The target is an SseB protein N-terminal domain-containing protein, and the sequence used here may represent just one domain of it. Its binding site combines the exposed edge of a β-strand with a neighboring surface of prolines and hydrophobic side chains, bordered by acidic loops.

Target sequence: MTYHPNGQRSAAQQALHTVVENGPDQEALHTLAESRVLLPDPDPAAEPPGPAETLSLPVVEQGDGTRLVPVFTSPDRLEQVFPEIERYNAVGLGDLARGWPADGPSLVVDAGTPEEMALTAEGVRELLARA

The starting design is an 89-residue minibinder: RLIRFLFRPRREGGTAVMDLEVIIIKNGRERRFLARFREDPNGRIRPRPLFEALGQDYTEEEERAFRAFIRARHRLHVAFFRRLIRRFQ

The predicted pose of the binder on its target:
């Protein structure tokens, strides 16, 4: 078994589970927006970001030209996809969403888990930035 | 400032390749740098900076700095390459 069982979910993971299983829920989306998520850090020498500091944003372009940003609700979920990453940036999901460009990439939360949630840029702005 | 790491994994004739574009945005100005990762037949992956691919002129100091930047992050960017080829391609 290459992953740890989910013995105890965080509030963010519980909210994510609710949205994925039951569809958009105002309380769950609010909880997600208030949660911190982890961005894989492609520049480990960078200082931790603040609102006015450097942010290192990993964007992946797929074969069809679409772009996505992977984020994770926990280090263990991040490590399942990026096992050699020792550093990551914690950001508020709502703060990230409020700065999201209208033509921006999709946002994918907890890729490779049953609670994987993918949002288009429109979805990020409508569901997370306004929560 | 914002640093955007654009990972473009793909396959060329069965060979896994990734272009990594590093975009540094400071004071509204962008500087772009490109490195290509290619898996050789032995499974080794070595980044190659491509200073002529983006139509920008670079000083010797910029070239030296970017080579050092990529070298310092080699292990990490190879890890991104291997996972992204598998997960998202």
């Amino acid at each position: 078994m290459t992953y740890h069982p989910n013995g105890q979910r965080s509030a963010a993971q519980q909210a994510l589970h609710t949205v994925v299983e039951n569809g958009p829920d105002q309380e769950a989306l609010h909880t997600l927006a208030e949660s911190r998520v982890l961005l894989p850090d492609p520049d480990p020498a960078a200082e931790p970001p603040g609102p006015a500091e450097t942010l290192s944003l990993p964007v992946v372009e797929q074969g069809d030209g679409t772009r996505l940003v992977p984020v994770f609700t926990s280090p263990d979920r991040l490590e399942q996809v990026f096992p050699e990453i020792e550093r990551y940036n914690a950001v508020g999901l709502g703060d990230l969403a409020r700065g999201w460009p209208a033509d921006g990439p999709s946002l994918v939360v907890d890729a490779g888990t049953p609670e994987e949630m993918a949002l288009t840029a429109e979805g990020v702005r409508e569901l997370l930035a306004r929560a | 400032r914002l640093i955007r790491f654009l990972f473009r994994p793909r396959r060329e004739g069965g060979t896994a390749v990734m272009d990594l574009e590093v975009i540094i945005i400071k004071n509204g100005r962008e500087r772009r740098f490109l490195a290509r990762f290619r898996e050789d037949p032995n499974g080794r992956i070595r980044p190659r900076p491509l200073f002529e691919a983006l139509g920008q002129d670079y000083t010797e100091e910029e070239e030296r700095a970017f080579r050092a930047f990529i070298r310092a992050r080699h292990r990490l960017h190879v890890a991104f390459f291997r996972r992204l080829i598998r997960r998202f391609q």

The binder's first strand, residues 1 to 9, pairs through backbone hydrogen bonds with target L55, L57, V59 and E61. A binder helix lies alongside, reaching from target P42 and D43 across F82 to V60. All structures and binding effects described here come from computation, with no experimental measurement. Each variant is made from the baseline, the best design so far, and compared with it.

The first variant combines the binder replacements P9K and R73H, and it underperforms the starting design by a wide margin in silico. In the baseline, P9 rests against target V60, while R73 forms a salt bridge with target D43. Histidine is shorter than arginine and mostly uncharged, so it would probably weaken that pairing. However, the variant cannot be placed reliably on the target, and the effects of its replacements cannot be separated.

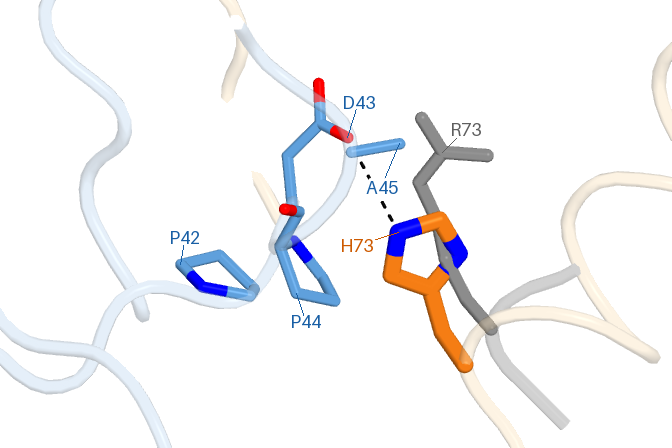
Binder replacement R73H is shown with the old side chain in gray, the new one in orange, and target P42, D43, P44 and A45 in blue. Only one of the repeated predictions is pictured each time, with dashes for its possible hydrogen bonds; the description keeps to bonds found in a majority of the models.

With F5Y, predicted affinity is essentially unchanged. The binder's F5 lies against target P42, D43 and S56. Tyrosine preserves the strand pairing and the packing with P42 and S56, and it adds a hydrogen bond to D43. That bond may only repay the cost of taking polar groups out of water. The baseline keeps phenylalanine.

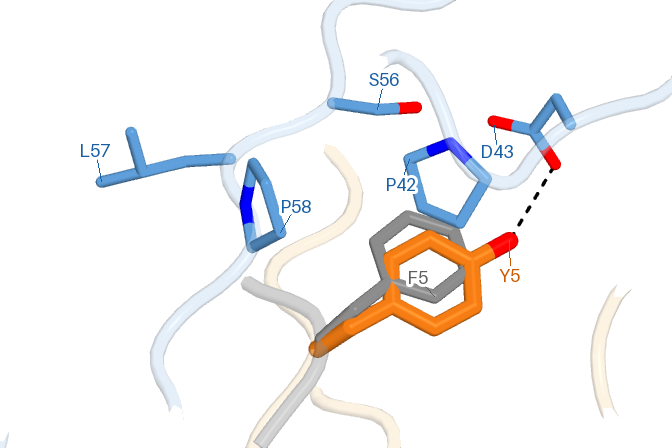
F5Y is shown beside target P42, D43 and S56 to P58.

Replacement R8N lowers predicted affinity. The binder's R8 touches target E61 but also sits near the like charge of target R67, so its surroundings are mixed. The shorter, neutral asparagine might give up a useful contact with E61, although the modelled complex is too uncertain to show this. Arginine stays.

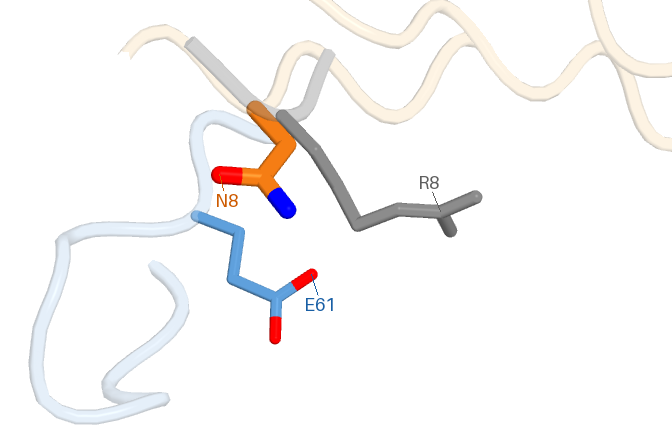
R8N is shown next to target E61.

The variant carrying R73E and R83Y has far lower predicted affinity and no dependable binding arrangement. Glutamate puts a negative charge where R73 paired with target D43, plausibly turning attraction into repulsion. Tyrosine, meanwhile, replaces a flexible arginine lying along target V81, F82 and P83 with a rigid ring. Either could contribute to the loss, and neither is kept.

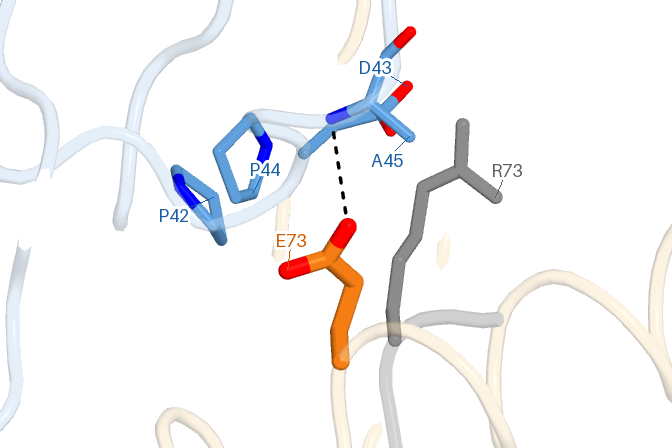
R73E is shown with the target loop from P42 to A45.

Together, F7R and L84F underperform heavily in silico. The baseline's F7 packs against target P42 and P58, a natural fit because aromatic faces stack well on proline rings. Arginine would bring a charge into that nonpolar spot, while phenylalanine at binder position 84 might crowd target V60 and F82. Both explanations are tentative, since the variant yields no trustworthy complex.

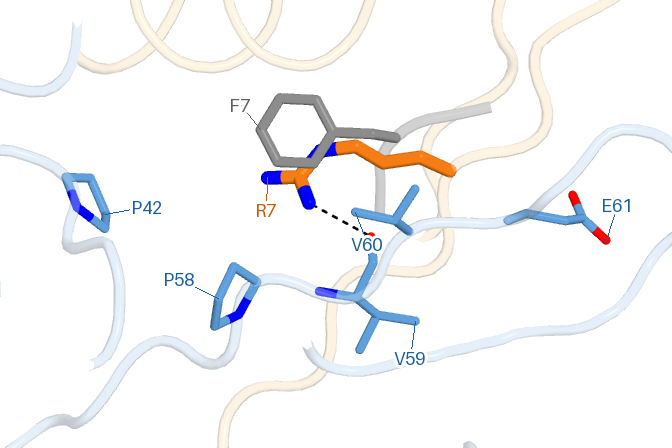
F7R is shown among target P42 and P58 to E61.

Pairing I3V with F5N gives lower predicted affinity. Both replacements shrink side chains on the binder strand, where I3 meets target T54 and F5 covers target P42, D43 and S56. Asparagine lacks the aromatic surface and is also a poorer strand former. That is a plausible cause, but the variant's placement is uncertain and a contribution from valine cannot be excluded.

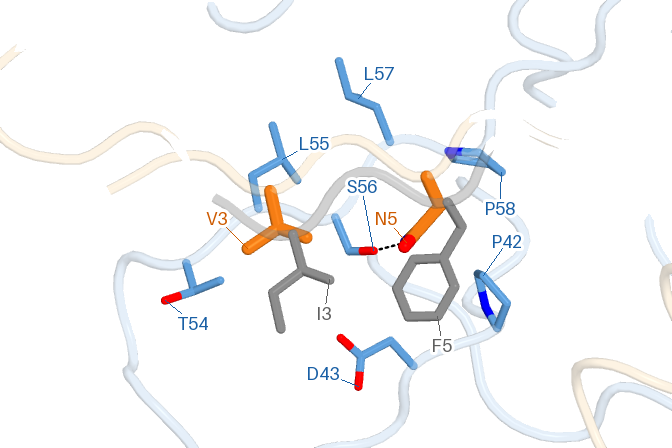
I3V and F5N are shown with target P42, D43 and T54 to P58.

On its own, R73I greatly lowers predicted affinity, and no convincing bound structure emerges. Isoleucine has neither the reach nor the charge to reproduce the salt bridge with target D43. Because nothing else is replaced, this variant shows that binder position 73 matters in the model, and it suggests that losing R73 contributed to both earlier paired results. The starting design remains the baseline.

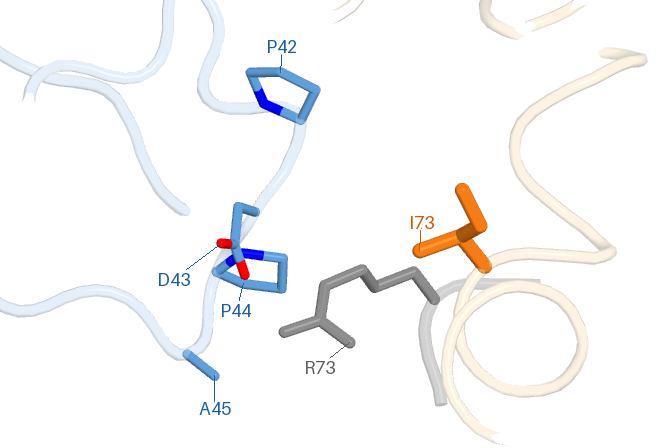
R73I is laid onto the baseline's pose, near target P42 to A45.

The R4I variant outperforms the baseline by a wide margin in silico. Both the old and new side chains contact target V59, and no new contact appears; binder F80 even loses touch with target P40. The contacts alone therefore do not explain the gain. A reasonable inference is that isoleucine, being β-branched and hydrophobic, steadies the pairing strand and makes a better neighbor for valine than a charged arginine does. R4I is carried forward.

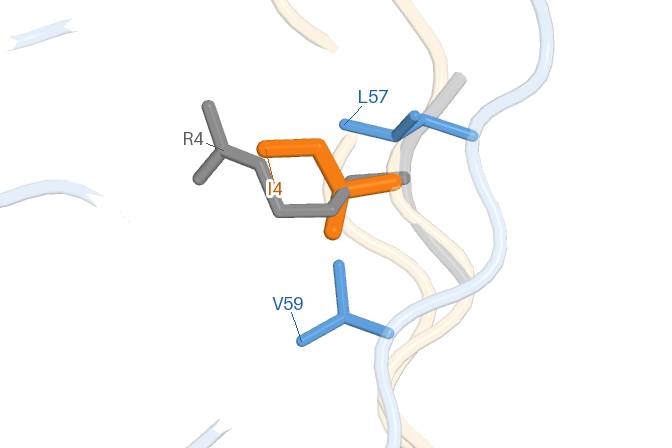
R4I is shown opposite target L57 and V59.

Adding L76T raises predicted affinity. Leucine at this binder helix position touches target P42, P44 and I85, whereas threonine keeps only the prolines. A turn farther along the helix, binder F80 regains target P40 and also reaches D41. The smaller side chain may let the helix settle more snugly against the target loop, so that trimming one residue improves the packing of another. The baseline now contains R4I and L76T.

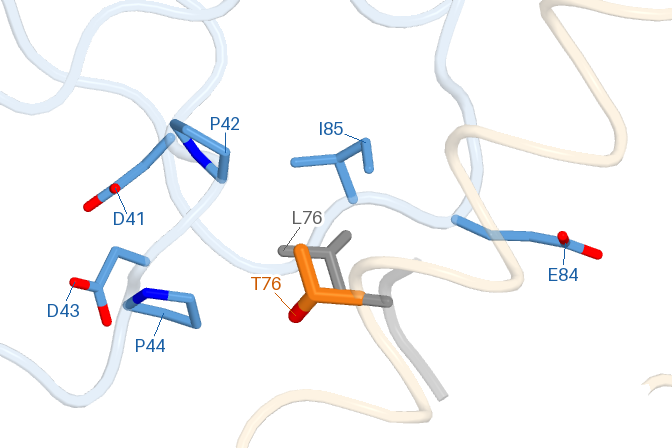
L76T is shown with target D41 to P44, E84 and I85.

The next variant introduces R83A and R87H, and it outperforms the baseline in silico. Before the change, binder R83 hydrogen-bonds to the backbone of target V81 and touches P83; alanine instead sits against target F82. Histidine keeps the contact that R87 makes with target V81. Elsewhere, binder P9, R75 and A79 pick up contacts with target V60, E86 and I85, respectively. Removing bulk and charge from an arginine-rich helix may help it seat, though neither replacement can be credited alone. Both join the baseline.

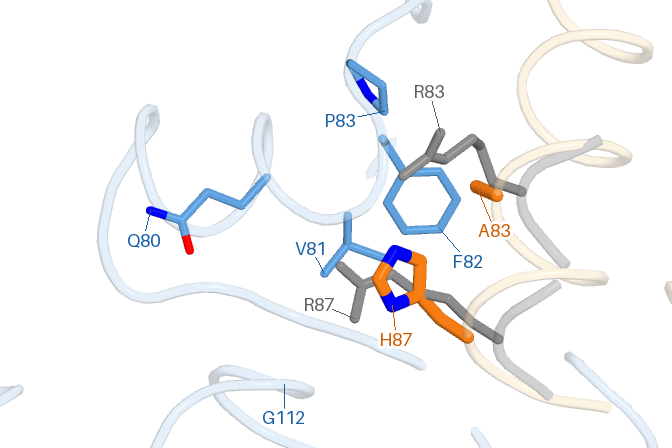
R83A and R87H are shown near target Q80 to P83 and G112.

L84A performs on a par with the baseline in silico. Leucine packs against target V60 and F82, while alanine only grazes V60. Other contacts rearrange: binder F7 takes over from P9 against target V60, binder A83 and F88 reach target V81, and the salt bridge from binder R8 to target E61 is lost. These changes may roughly cancel, a reminder that a hydrophobic interface residue is not always essential. The baseline retains L84.

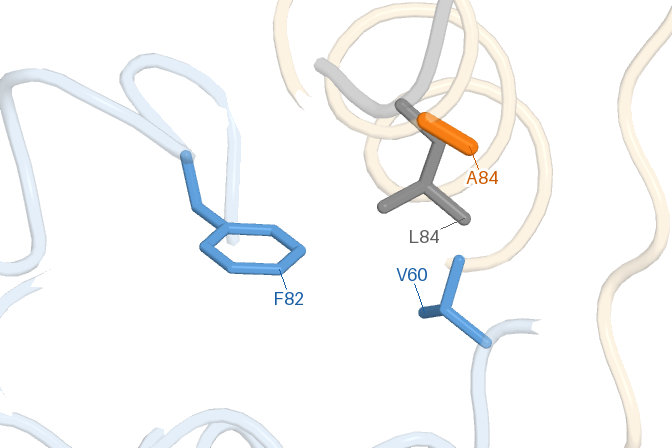
L84A is shown facing target V60 and F82.

Predicted affinity is much lower with R82D. In the current baseline, binder R82 forms a salt bridge with target E84. Aspartate would remove that attraction and set a negative charge beside an acidic loop. Unfavorable electrostatics is thus a likely explanation, although the variant has no reliable docked structure in which to check it. R82 is kept.

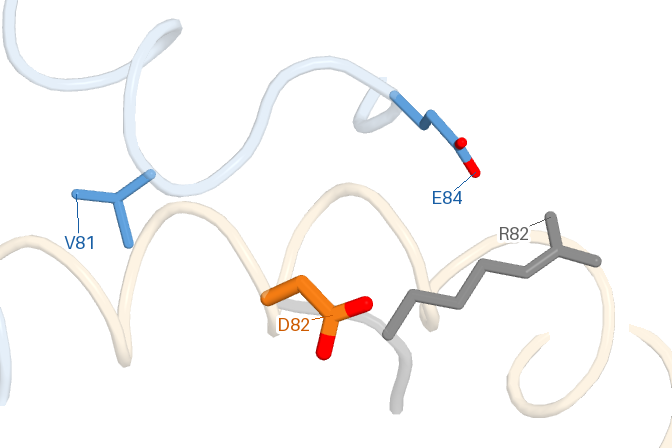
R82D is overlaid on the baseline's pose, beside target V81 and E84.

R8Y underperforms sharply in silico. By this stage, binder R8 makes a salt bridge with target E61. Tyrosine gives this up, lying against target V59 and R67 and hydrogen-bonding to the latter. The binder also shifts: R1 and I3 lose their backbone bonds to target L55 and L57, respectively, and I3 now pairs with target E53. The new local contacts apparently cannot make up for the lost bridge and disturbed strand pairing, and the baseline stands.

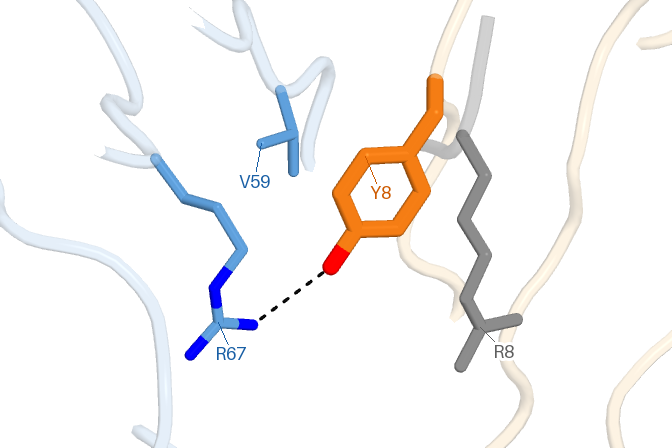
R8Y is shown with target V59 and R67, with the old binder laid onto the new pose.

Combining I3L and L6P makes predicted affinity far lower. Leucine at binder position 3 preserves the contact with target T54 and the backbone bonds to L55 and L57. At position 6, leucine had rested on target V59 and R67, but proline merely brushes V59. Proline also lacks an amide hydrogen and fits poorly within a β-strand, making it the likelier cause, though it is not tested alone. Neither replacement is retained.

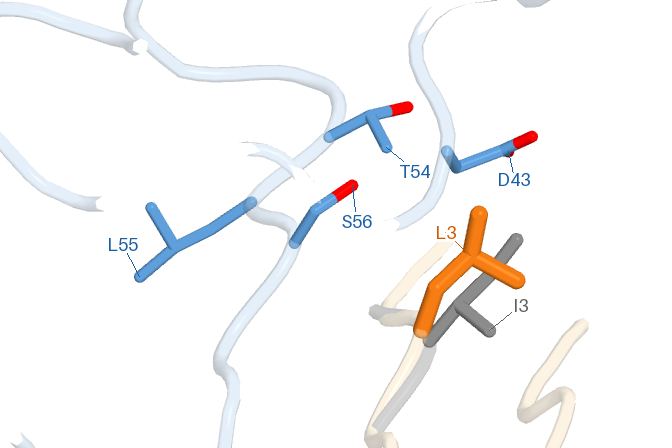
I3L is shown alongside target D43, T54, L55 and S56.

The single replacement F7K underperforms in silico. Lysine touches only target E61, losing phenylalanine's packing with target P42 and P58 and its backbone bonds to V59 and E61. Binder I4 now pairs with target V59, which suggests that the strand has slipped out of register. The aromatic ring probably helps fix the strand's alignment, a reading consistent with the earlier variant containing F7R. F7 remains.

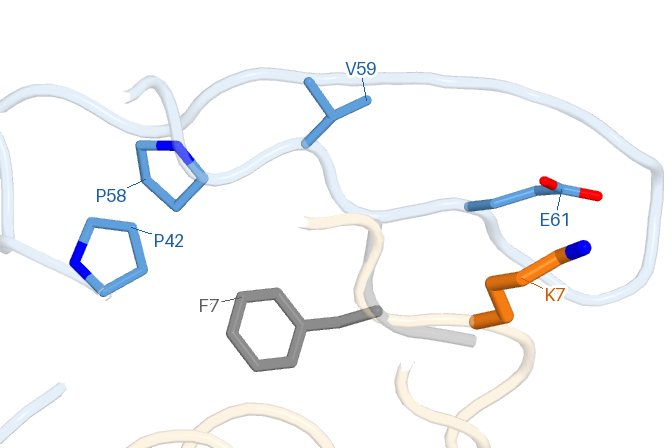
F7K is shown with target P42, P58, V59 and E61.

For R73Y, predicted affinity is lower than the baseline's. Arginine contacts target A45 and forms the salt bridge with D43; tyrosine instead lies on target P42 and P44 and hydrogen-bonds to the P42 backbone. The bridge between binder R75 and target E86 disappears as well. The ring seems to offer only partial compensation, and every variant at position 73 is consistent with a preference for a long, positive side chain. The baseline is unchanged.

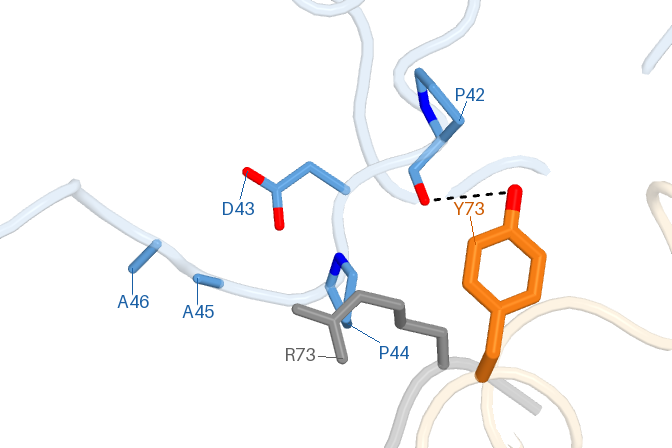
R73Y is shown against the target loop from P42 to A46.

F80Y leaves predicted affinity about where it was. Binder F80 nestles among target P40, D41, P42, P58, F82 and I85. Tyrosine keeps all of these except D41 and adds a hydrogen bond to the P40 backbone. As at binder position 5, the ring appears to do the work, with no net benefit from a hydroxyl. Phenylalanine is retained.

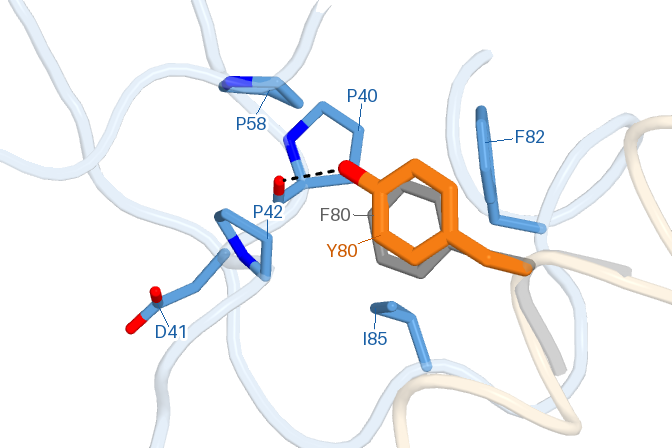
F80Y is shown amid target P40 to P42, P58, F82 and I85.

A variant with R1V and R8N roughly matches the baseline in silico. Valine loses arginine's packing against target T54 but preserves the backbone bonds to E53 and L55. Asparagine exchanges the salt bridge with target E61 for a hydrogen bond. R8N alone lowered predicted affinity in the starting design, so either the intervening replacements make it tolerable or R1V offsets its cost. The pair is not adopted.

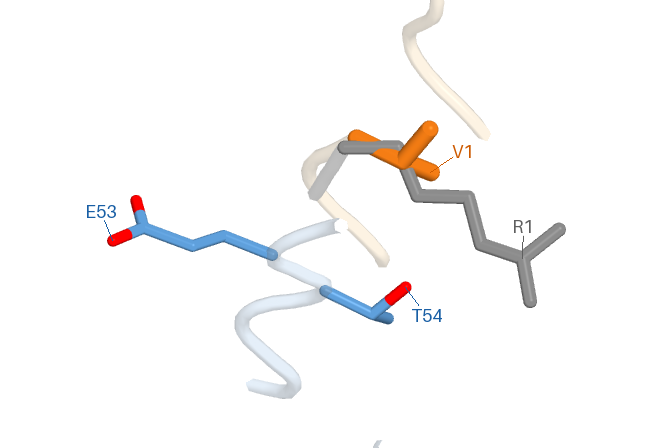
R1V is shown next to target E53 and T54.

The best design overall carries R4I, L76T, R83A and R87H. It far outperforms the starting design in silico, and its interface is predicted with confidence.

Final sequence: RLIIFLFRPRREGGTAVMDLEVIIIKNGRERRFLARFREDPNGRIRPRPLFEALGQDYTEEEERAFRAFIRARHRTHVAFFRALIRHFQ

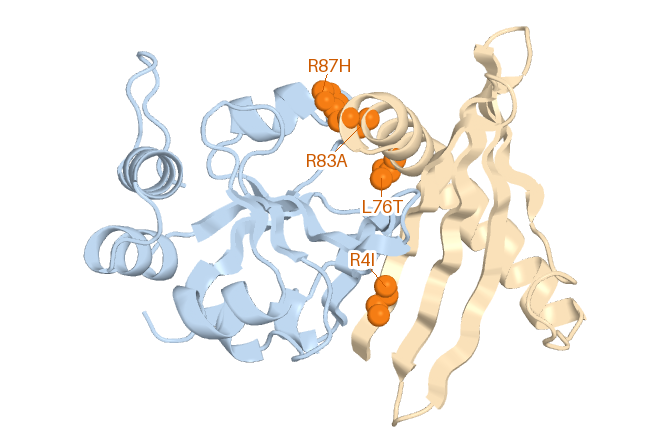
The whole final complex is shown with the target in pale blue, the binder in pale orange, and the side chains that differ from the start as orange spheres.

For this target, the predictions favor a binder strand held in register along target E53 to E61. That strand does best with isoleucine at position 4 beside target V59, and with aromatic rings at positions 5 and 7 against target P42, S56 and P58. Leucine suits position 6, and position 8 appears to need a polar side chain able to engage target E61, with arginine the safest choice.

On the binder helix, the predictions favor phenylalanine or tyrosine at position 80, between the target's prolines and its F82 and I85. Compact neighbors suit this ring: threonine at 76, and alanine at 83 in combination with histidine at 87. Position 84 accepts either leucine or alanine. Arginines at 73 and 82 complement target D43 and E84, and binder R75 makes a similar, untested pairing with target E86.

The changes to avoid are removing the positive charge at binder position 73, reversing it at 82, and replacing the ring at 7 with a charged side chain. Tyrosine at 8 and, probably, proline in the middle of the pairing strand are also disfavored. An added hydrogen bond does not by itself raise predicted affinity, which seems to depend more on strand alignment, close nonpolar packing and well-placed positive charges.